The target was a cyanophycin synthase-like N-terminal domain-containing protein from Slackia. Its site comprised several strands, their neighboring loops and a hydrophobic patch on a helix.

Target sequence: MNSAVSRPPVSVDRISIGNDRIVATLSVAHARFGLTSPRVMARVLERHPNLLRHTCINDEGDTFGAVADHTSIPHLIEHLAIDFQVNNGLHERRESPATFVGSSRWGGVNPDGSRNAQVEISFSDDRIAIRALNEAVALVNGILAKDSAS

Starting minibinder, 67 residues: MSKKKRKFKAIVRPDPFYPGLIHVELLDLESGLGQAKVALTKEEAKKALEKYKKFAEKRNIDLEVEE

A model of the two together, with the target as the first chain:
């Protein structure tokens, strides 16, 4: 018996645009897509090595690197979206660096067994922030989909 | 002569998305990166701010607080 449909590991269900941040509601399709691992992070860091130095006050330290191998996928998406925006500014030769803050949290479980999450990121240009979020989700989905195909 | 403390900023203000709740933020002024959270009460916001102050003291960071 073959399944007729599969969905991506992470879906963007809604983006709300406020004055100084976007709030994205995500769905994580299955619990096995909920956490990072050293293998996932090795693939992510090929493109985003500076993630490990992001300021992130946590129980294990003060950088994302302190928890990167064992944190939530929504938390990774938050930092990826921040890093995409930083990298976009460098390519545009900005006069001064933009500032970015973010947060993430899990939400409730949906009737189909998937789980909601919320990712909030600040922006100086909401169009860039929306692109950054979508590119972060696409990167994560590419990595996680390869694991499910194996 | 080139000694330079890292500079951070903590911001506590009404949350613009969630009426009645409190935005708490810590920003590294050199990198432009930081973290934020939404506190349900003033007491939670005070605890978060105290955590940021302790972090700054531990690391000898110049922390500016804005309310």
């Amino acid at each position: 018996m073959n399944s007729a449909v599969s969905r991506p590991p992470v879906s963007v269900d809604r983006i709300s645009i406020g004055n100084d941040r976007i709030v994205a509601t995500l769905s994580v399709a299955h619990a096995r897509f909920g956490l990072t691992s050293p293998r996932v992070m090795a693939r992510v860091l090929e493109r985003h090595p500076n993630l490990l130095r992001h300021t992130c006050i946590n129980d294990e330290g003060d950088t994302f690197g302190a928890v990167a191998d064992h944190t939530s996928i929504p938390h990774l998406i938050e930092h990826l979206a921040i890093d995409f925006q930083v990298n976009n500014g460098l390519h545009e030769r900005r006069e001064s660096p933009a500032t970015f803050v973010g947060s993430s949290r899990w939400g409730g479980v949906n009737p189909d067994g998937s789980r909601n999450a919320q990712v909030e990121i600040s922006f100086s240009d909401d169009r860039i922030a929306i692109r950054a979020l979508n590119e972060a989700v696409a990167l994560v989905n590419g990595i996680l989909a390869k694991d499910s195909a194996s | 002569m080139s000694k330079k403390k890292r500079k951070f900023k903590a911001i506590v203000r009404p949350d613009p998305f969630y009426p009645g709740l409190i935005h708490v933020e810590l920003l590294d002024l050199e990198s432009g990166l930081g973290q934020a959270k939404v506190a349900l009460t003033k007491e939670e916001a005070k605890k978060a701010l105290e955590k940021y102050k302790k972090f700054a003291e531990k690391r000898n960071i110049d922390l500016e607080v804005e309310e």

All structures and effects reported here were predicted by a structural model and, although plausible, remain untested by experiment. The starting design could not be placed reliably on the target. Each trial modified the incumbent, the best design so far, and was compared with it. Replacements were carried forward only where stated.

## Trial 1

Replacing binder Tyr18 to His and Glu25 to Arg was predicted to destabilize the complex. The positions lay in a loop and the second strand, respectively, but neither design had a dependable pose to explain the result.

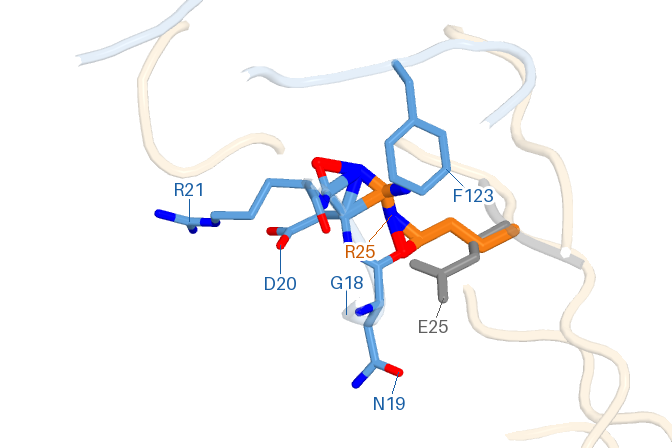
Glu25 to Arg near target Asp20 and Arg21, with the old binder overlaid on the new pose (old side chain gray, new orange, target residues blue). Each close-up shows one of several predicted models, with close polar atoms joined by dashes; the text follows the consensus of the predictions, so the two can differ.

## Trial 2

Leu33 to Ile and Ala36 to Ser, both in the binder's third strand, left predicted stability essentially unchanged. The binder's placement remained uncertain.

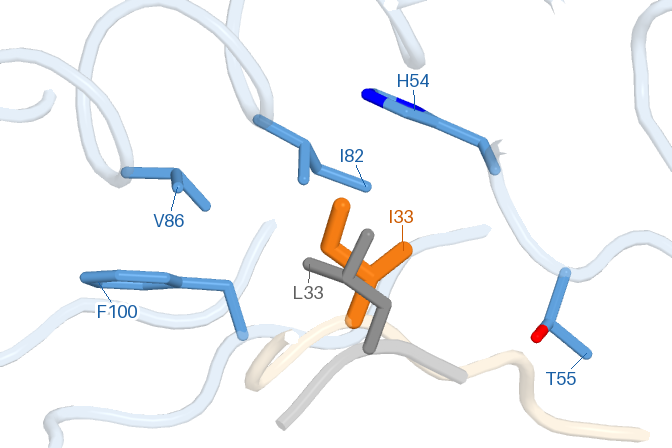
Leu33 to Ile beside target His54, Ile82 and Val86.

## Trial 3

For Leu33 to Ile alone, the predicted effect was positive, and this variant became the incumbent. A defined pose emerged, with binder Ile33 against target His54, Ile82 and Val86. The β-branched side chain probably suited this largely hydrophobic patch, and Ser36 had apparently cancelled its benefit in trial 2.

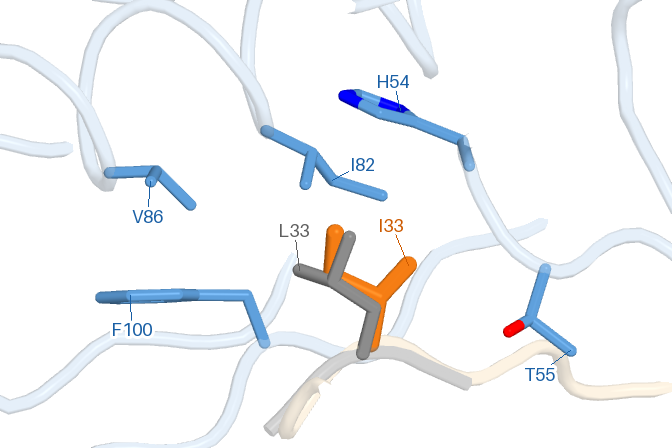
Leu33 to Ile among target His54, Ile82, Val86 and Phe100.

## Trial 4

Together, binder Leu27 to Val and Ile33 to Pro were predicted to stabilize the complex greatly, and both were carried forward. Val27, in the second strand, still rested on target Thr99, and Pro33 occupied the same patch as isoleucine.

Elsewhere, binder His23 gained contact with target Arg21, while binder Ala36 met target Val101 and formed a backbone hydrogen bond to Ser103. Binder Asp15 no longer lay near the like-charged target Glu120, although binder Arg6 lost its salt bridge to target Asp62 and binder Gly34 its backbone bond to target Gly102. The interface seemed to have settled differently, but neither replacement could be credited alone.

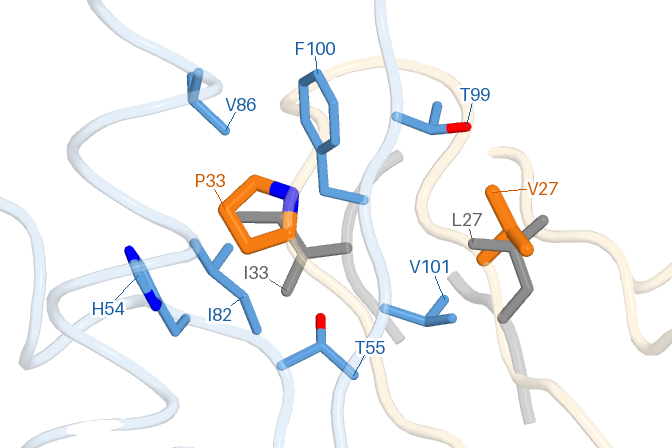
Leu27 to Val and Ile33 to Pro with target His54, Ile82, Val86 and Thr99.

## Trial 5

Binder Asp28 to Glu and Phe55 to Tyr had a strongly negative predicted effect, leaving no reliable pose. Asp28 had only grazed target Thr55 and Thr99, whereas Phe55, on the binder's helix, had lain against target Ile57 and Asp62. Either the longer acid or the added hydroxyl may have fitted poorly.

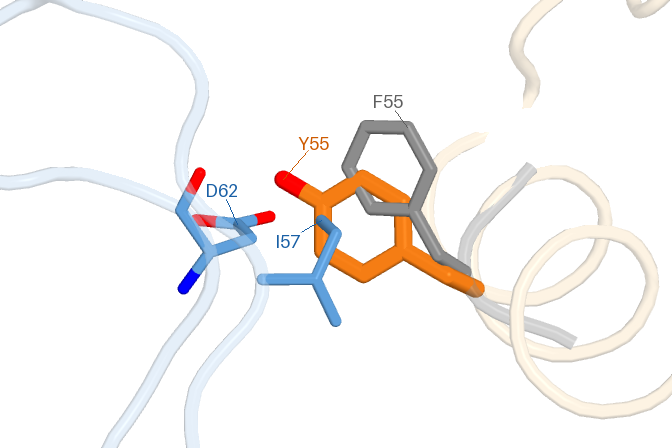
Phe55 to Tyr near target Ile57 and Asp62, overlaid on the incumbent's pose.

## Trial 6

Marked destabilization was predicted for binder Tyr18 to Trp with His23 to Gln. Tyr18 had hydrogen-bonded to target Arg105, but tryptophan, lacking the hydroxyl, found no lasting partner. In the second strand, Gln23 exchanged histidine's packing on target Arg21 and hydrogen bond to Glu120 for a hydrogen bond to Arg21. Either change could have been responsible.

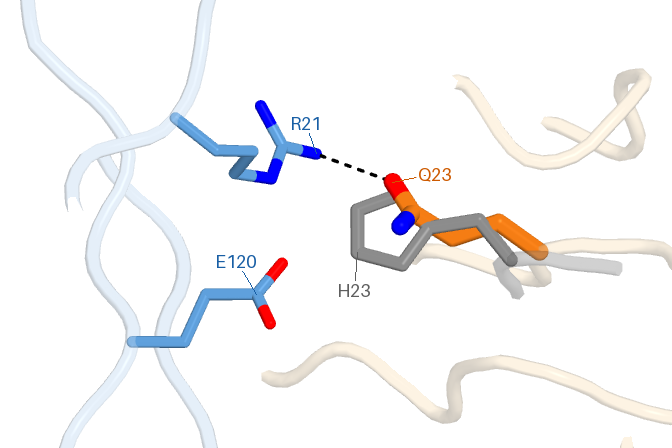
His23 to Gln with target Arg21 and Glu120.

## Trial 7

Binder Arg13 to Glu and Gln35 to Phe were predicted to destabilize the complex severely, and the pose became uncertain. Arg13, in the first strand, had formed a salt bridge with target Asp20, which glutamate would be expected to repel. Gln35 had contacted target Cys56 and Ile57 and hydrogen-bonded to the latter's backbone, something a phenyl ring cannot do.

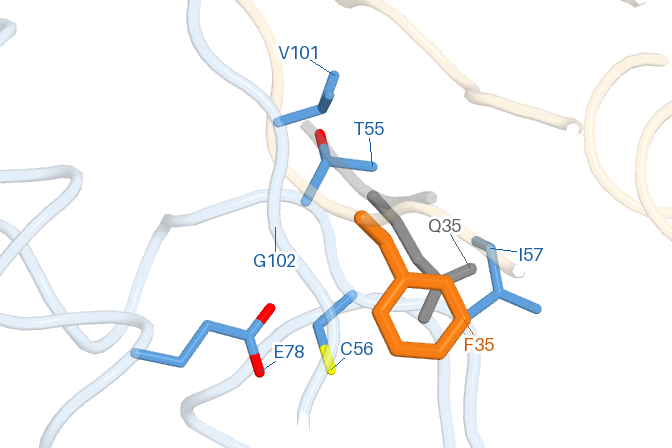
Gln35 to Phe near target Cys56 and Ile57, overlaid on the incumbent's pose.

## Trial 8

The predicted effect of binder Leu29 to Phe with Arg59 to Lys was strongly negative. Loop position 29 remained marginal, brushing target Pro97 but no longer Thr99, and Lys59 preserved the helix's salt bridge to target Asp62. Binder His23 lost its packing on target Arg21, but these small changes did not readily explain so large a penalty.

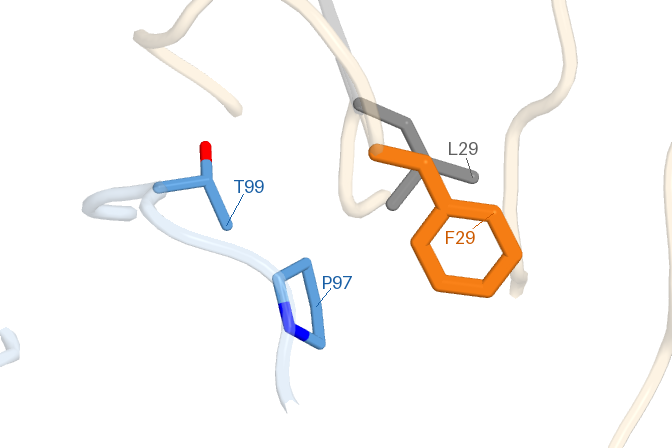
Leu29 to Phe beside target Pro97 and Thr99.

## Trial 9

Binder Glu25 to Asp was, by itself, predicted to destabilize the complex greatly. Glutamate had paired with target Arg21 and leaned on Val101, whereas the variant could not be placed with confidence. Because charge was conserved, the shorter reach was the likely cause.

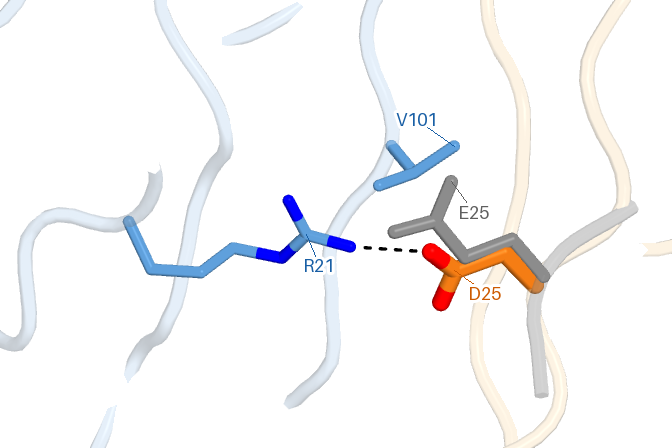
Glu25 to Asp with target Arg21 and Val101.

## Trial 10

Binder Pro33 to Asn and Gly34 to Val gave a large negative predicted effect and no well-defined pose. Asparagine would bring a polar amide to target Ile82 and Val86, while valine might crowd the backbone hydrogen bond that Gly34 had made with target Phe100.

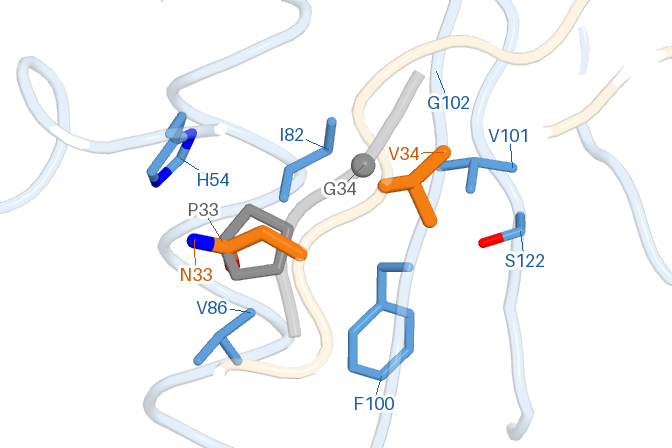
Pro33 to Asn and Gly34 to Val near target Ile82, Val86 and Phe100, overlaid on the incumbent's pose.

## Trial 11

Pairing binder Gly34 to Val with Gln35 to Leu was also predicted to be strongly destabilizing, again without a dependable pose. Leucine could not reproduce glutamine's hydrogen bond to the target Ile57 backbone. Val34, shared with trial 10, was suspect but was never tested alone.

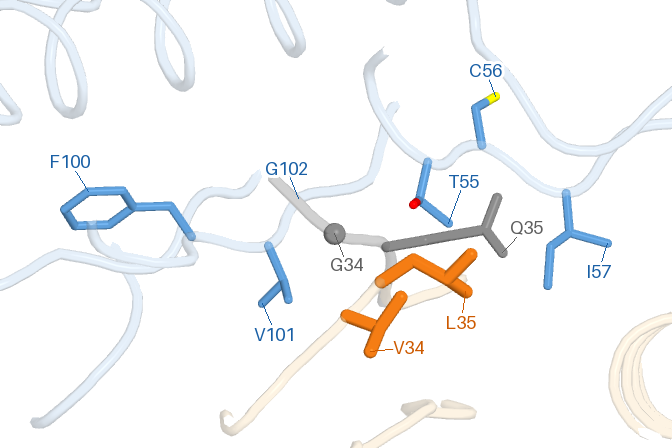
Gly34 to Val and Gln35 to Leu with target Cys56, Ile57 and Phe100.

## Trial 12

For binder Arg13 to Lys, the predicted effect was sharply negative. Arginine had bridged to target Asp20 despite the like charge of nearby Arg21, but lysine scarcely reached the acid. Binder Lys51 also lost contact with target Ile57. Positive charge alone appeared insufficient here.

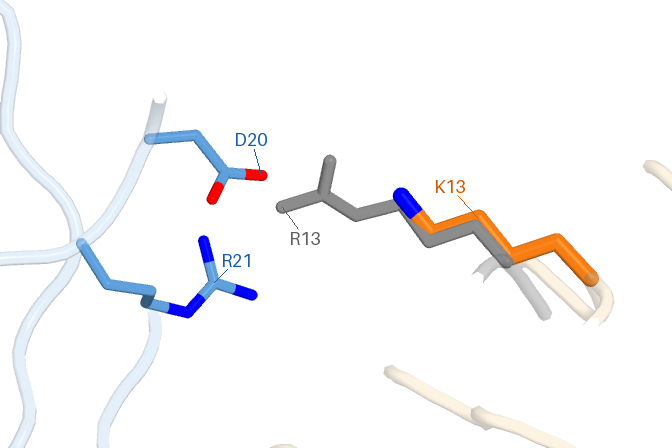
Arg13 to Lys beside target Asp20 and Arg21.

## Trial 13

Phe8 to Trp, in the binder's first strand, was predicted to destabilize the complex substantially. The larger ring kept its contact with target Thr55 and added Ile57 and Asp62, while binder Arg6 regained its salt bridge. These added contacts left the outcome unexplained.

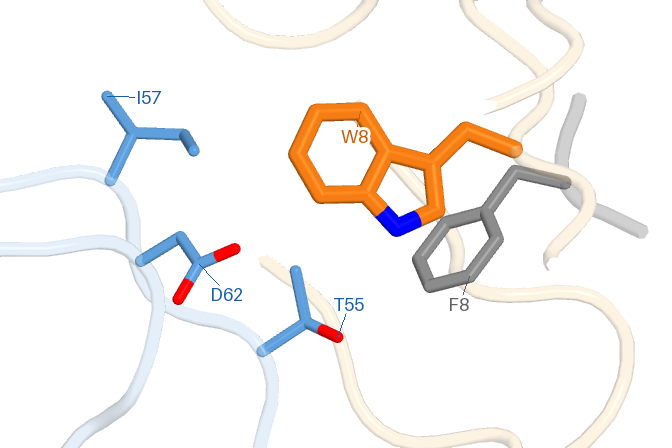
Phe8 to Trp with target Thr55, Ile57 and Asp62.

## Trial 14

Binder Pro16 to Tyr and Glu25 to Ile produced a strongly negative predicted effect. Loop residue 16 shifted from target Arg21 to Gly18 and Asn19. Ile25 still touched target Val101 but could not form the salt bridge to Arg21. Binder Asp15 took up that arginine and binder Arg13 no longer lay close to it, apparently without making up the losses.

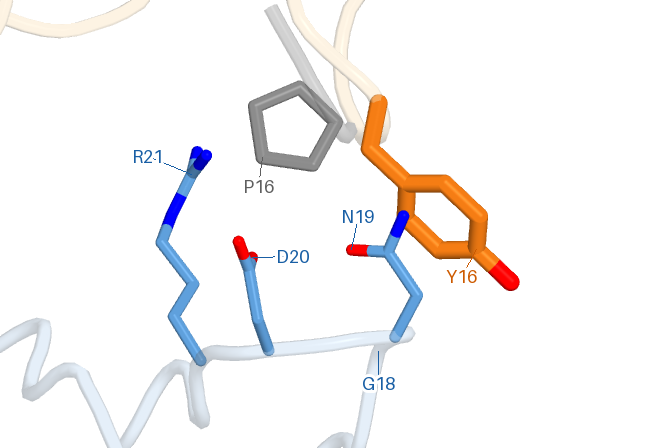
Pro16 to Tyr near target Gly18, Asn19 and Arg21.

## Trial 15

Binder His23 to Trp was predicted to destabilize the complex. Tryptophan stayed against target Arg21 but lost the hydrogen bond to Glu120. Binder Phe17 and Lys51 also parted from target Gly18 and Ile57, respectively, suggesting that the bulkier ring disturbed the wider fit.

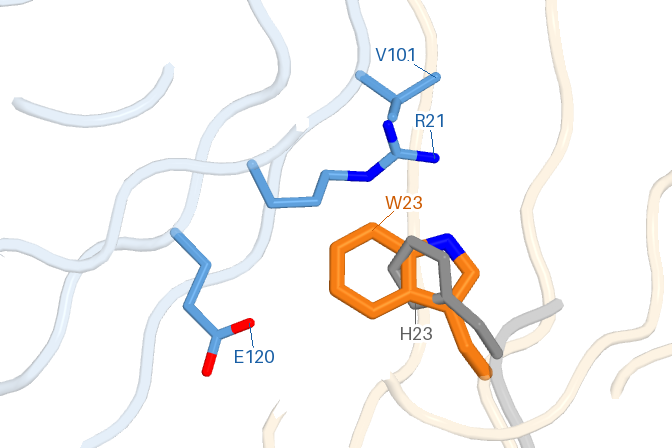
His23 to Trp with target Arg21, Val101 and Glu120.

## Trial 16

With binder Phe17 to Ile, the predicted effect was large and negative. The loop phenylalanine had covered target Gly18, Arg21, Val23 and Glu120, whereas isoleucine merely brushed Val23. Binder His23, Ala36 and Lys51 lost contacts too, so the broad ring probably served as an anchor.

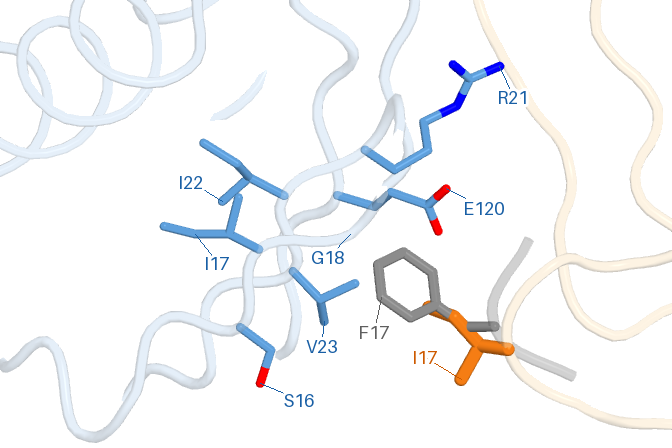
Phe17 to Ile among target Gly18, Arg21, Val23 and Glu120.

## Trial 17

Binder His23 to Asn and Pro33 to Ile were predicted to stabilize the complex, giving a new incumbent. Asn23 only grazed target Glu120, so histidine's hydrogen bond was dispensable in this combination. Ile33 retained the contacts with target His54, Ile82 and Val86.

Binder Arg6 recovered its salt bridge to target Asp62 and binder Asp28 settled against target Thr55, while binder Gln35, Ala36 and Val38 gave up some packing. The two replacements' contributions could not be separated.

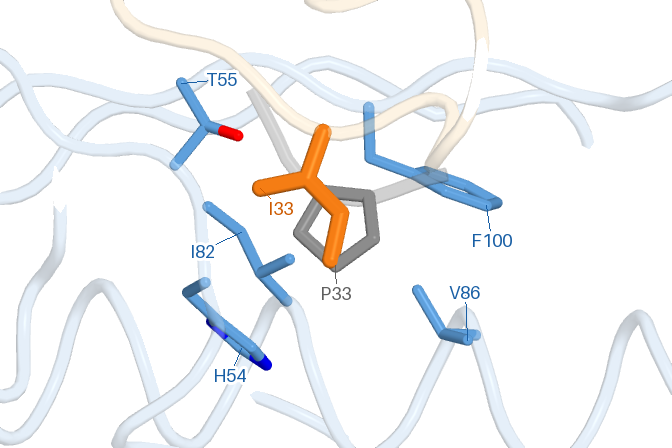
Pro33 to Ile with target His54, Ile82 and Val86.

## Trial 18

The predicted effect of binder Arg13 to Lys with Ile33 to Val was negative. Lysine kept the salt bridge to target Asp20 this time, but the smaller valine no longer reached target Val86. Binder Asp28 lost its packing on target Thr55, while binder Ala36 regained target Val101. An underfilled patch was a plausible cause, although lysine alone had been unfavorable in trial 12.

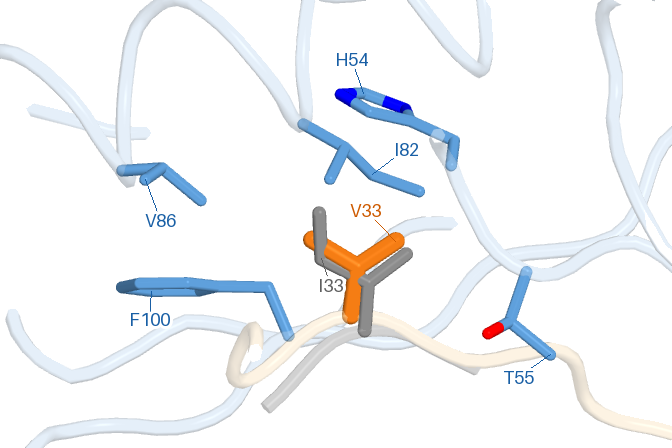
Ile33 to Val beside target His54, Ile82 and Val86.

## The best design and its interface

The design from trial 17 was the best overall, with a predicted complex far more stable than that of the start. Its net replacements were His23 to Asn, Leu27 to Val and Leu33 to Ile.

Final sequence: MSKKKRKFKAIVRPDPFYPGLINVELVDLESGIGQAKVALTKEEAKKALEKYKKFAEKRNIDLEVEE

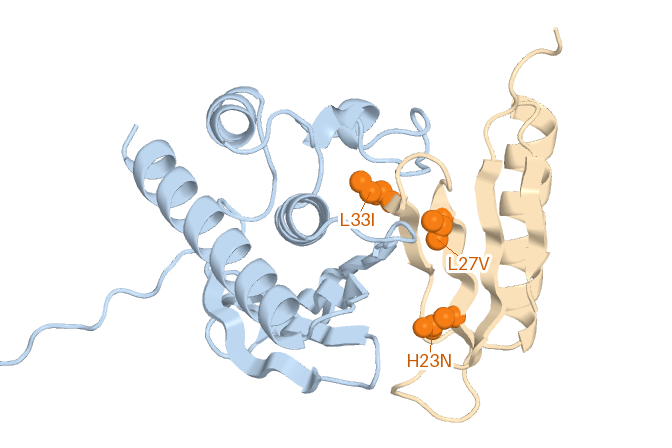
The final complex, with the target pale blue, the binder pale orange and side chains that differ from the start as orange spheres.

The predictions favored a binder whose third strand paired with the target's backbone, through binder Gly32 and Gly34 to target Phe100 and binder Ala36 to target Gly102. Alongside, position 33 called for isoleucine or proline against target His54, Ile82 and Val86, and binder Gln35 supplied an amide to the target Ile57 backbone. Further nonpolar packing came from binder Phe17 near target Val23, binder Phe8 on target Thr55, binder Val27 on target Thr99, and binder Leu26 and Phe55 on target Ile57.

Long charged side chains were preferred for the salt bridges, with binder Arg13, Glu25 and Arg59 facing target Asp20, Arg21 and Asp62, respectively. On the binder, the predictions disfavored shortening residues 13 or 25, removing the ring at 17, placing tryptophan at 8 or 23, and apparently serine at 36. Valine at 34 and nonpolar residues at 35 also looked unfavorable, though only in combined replacements.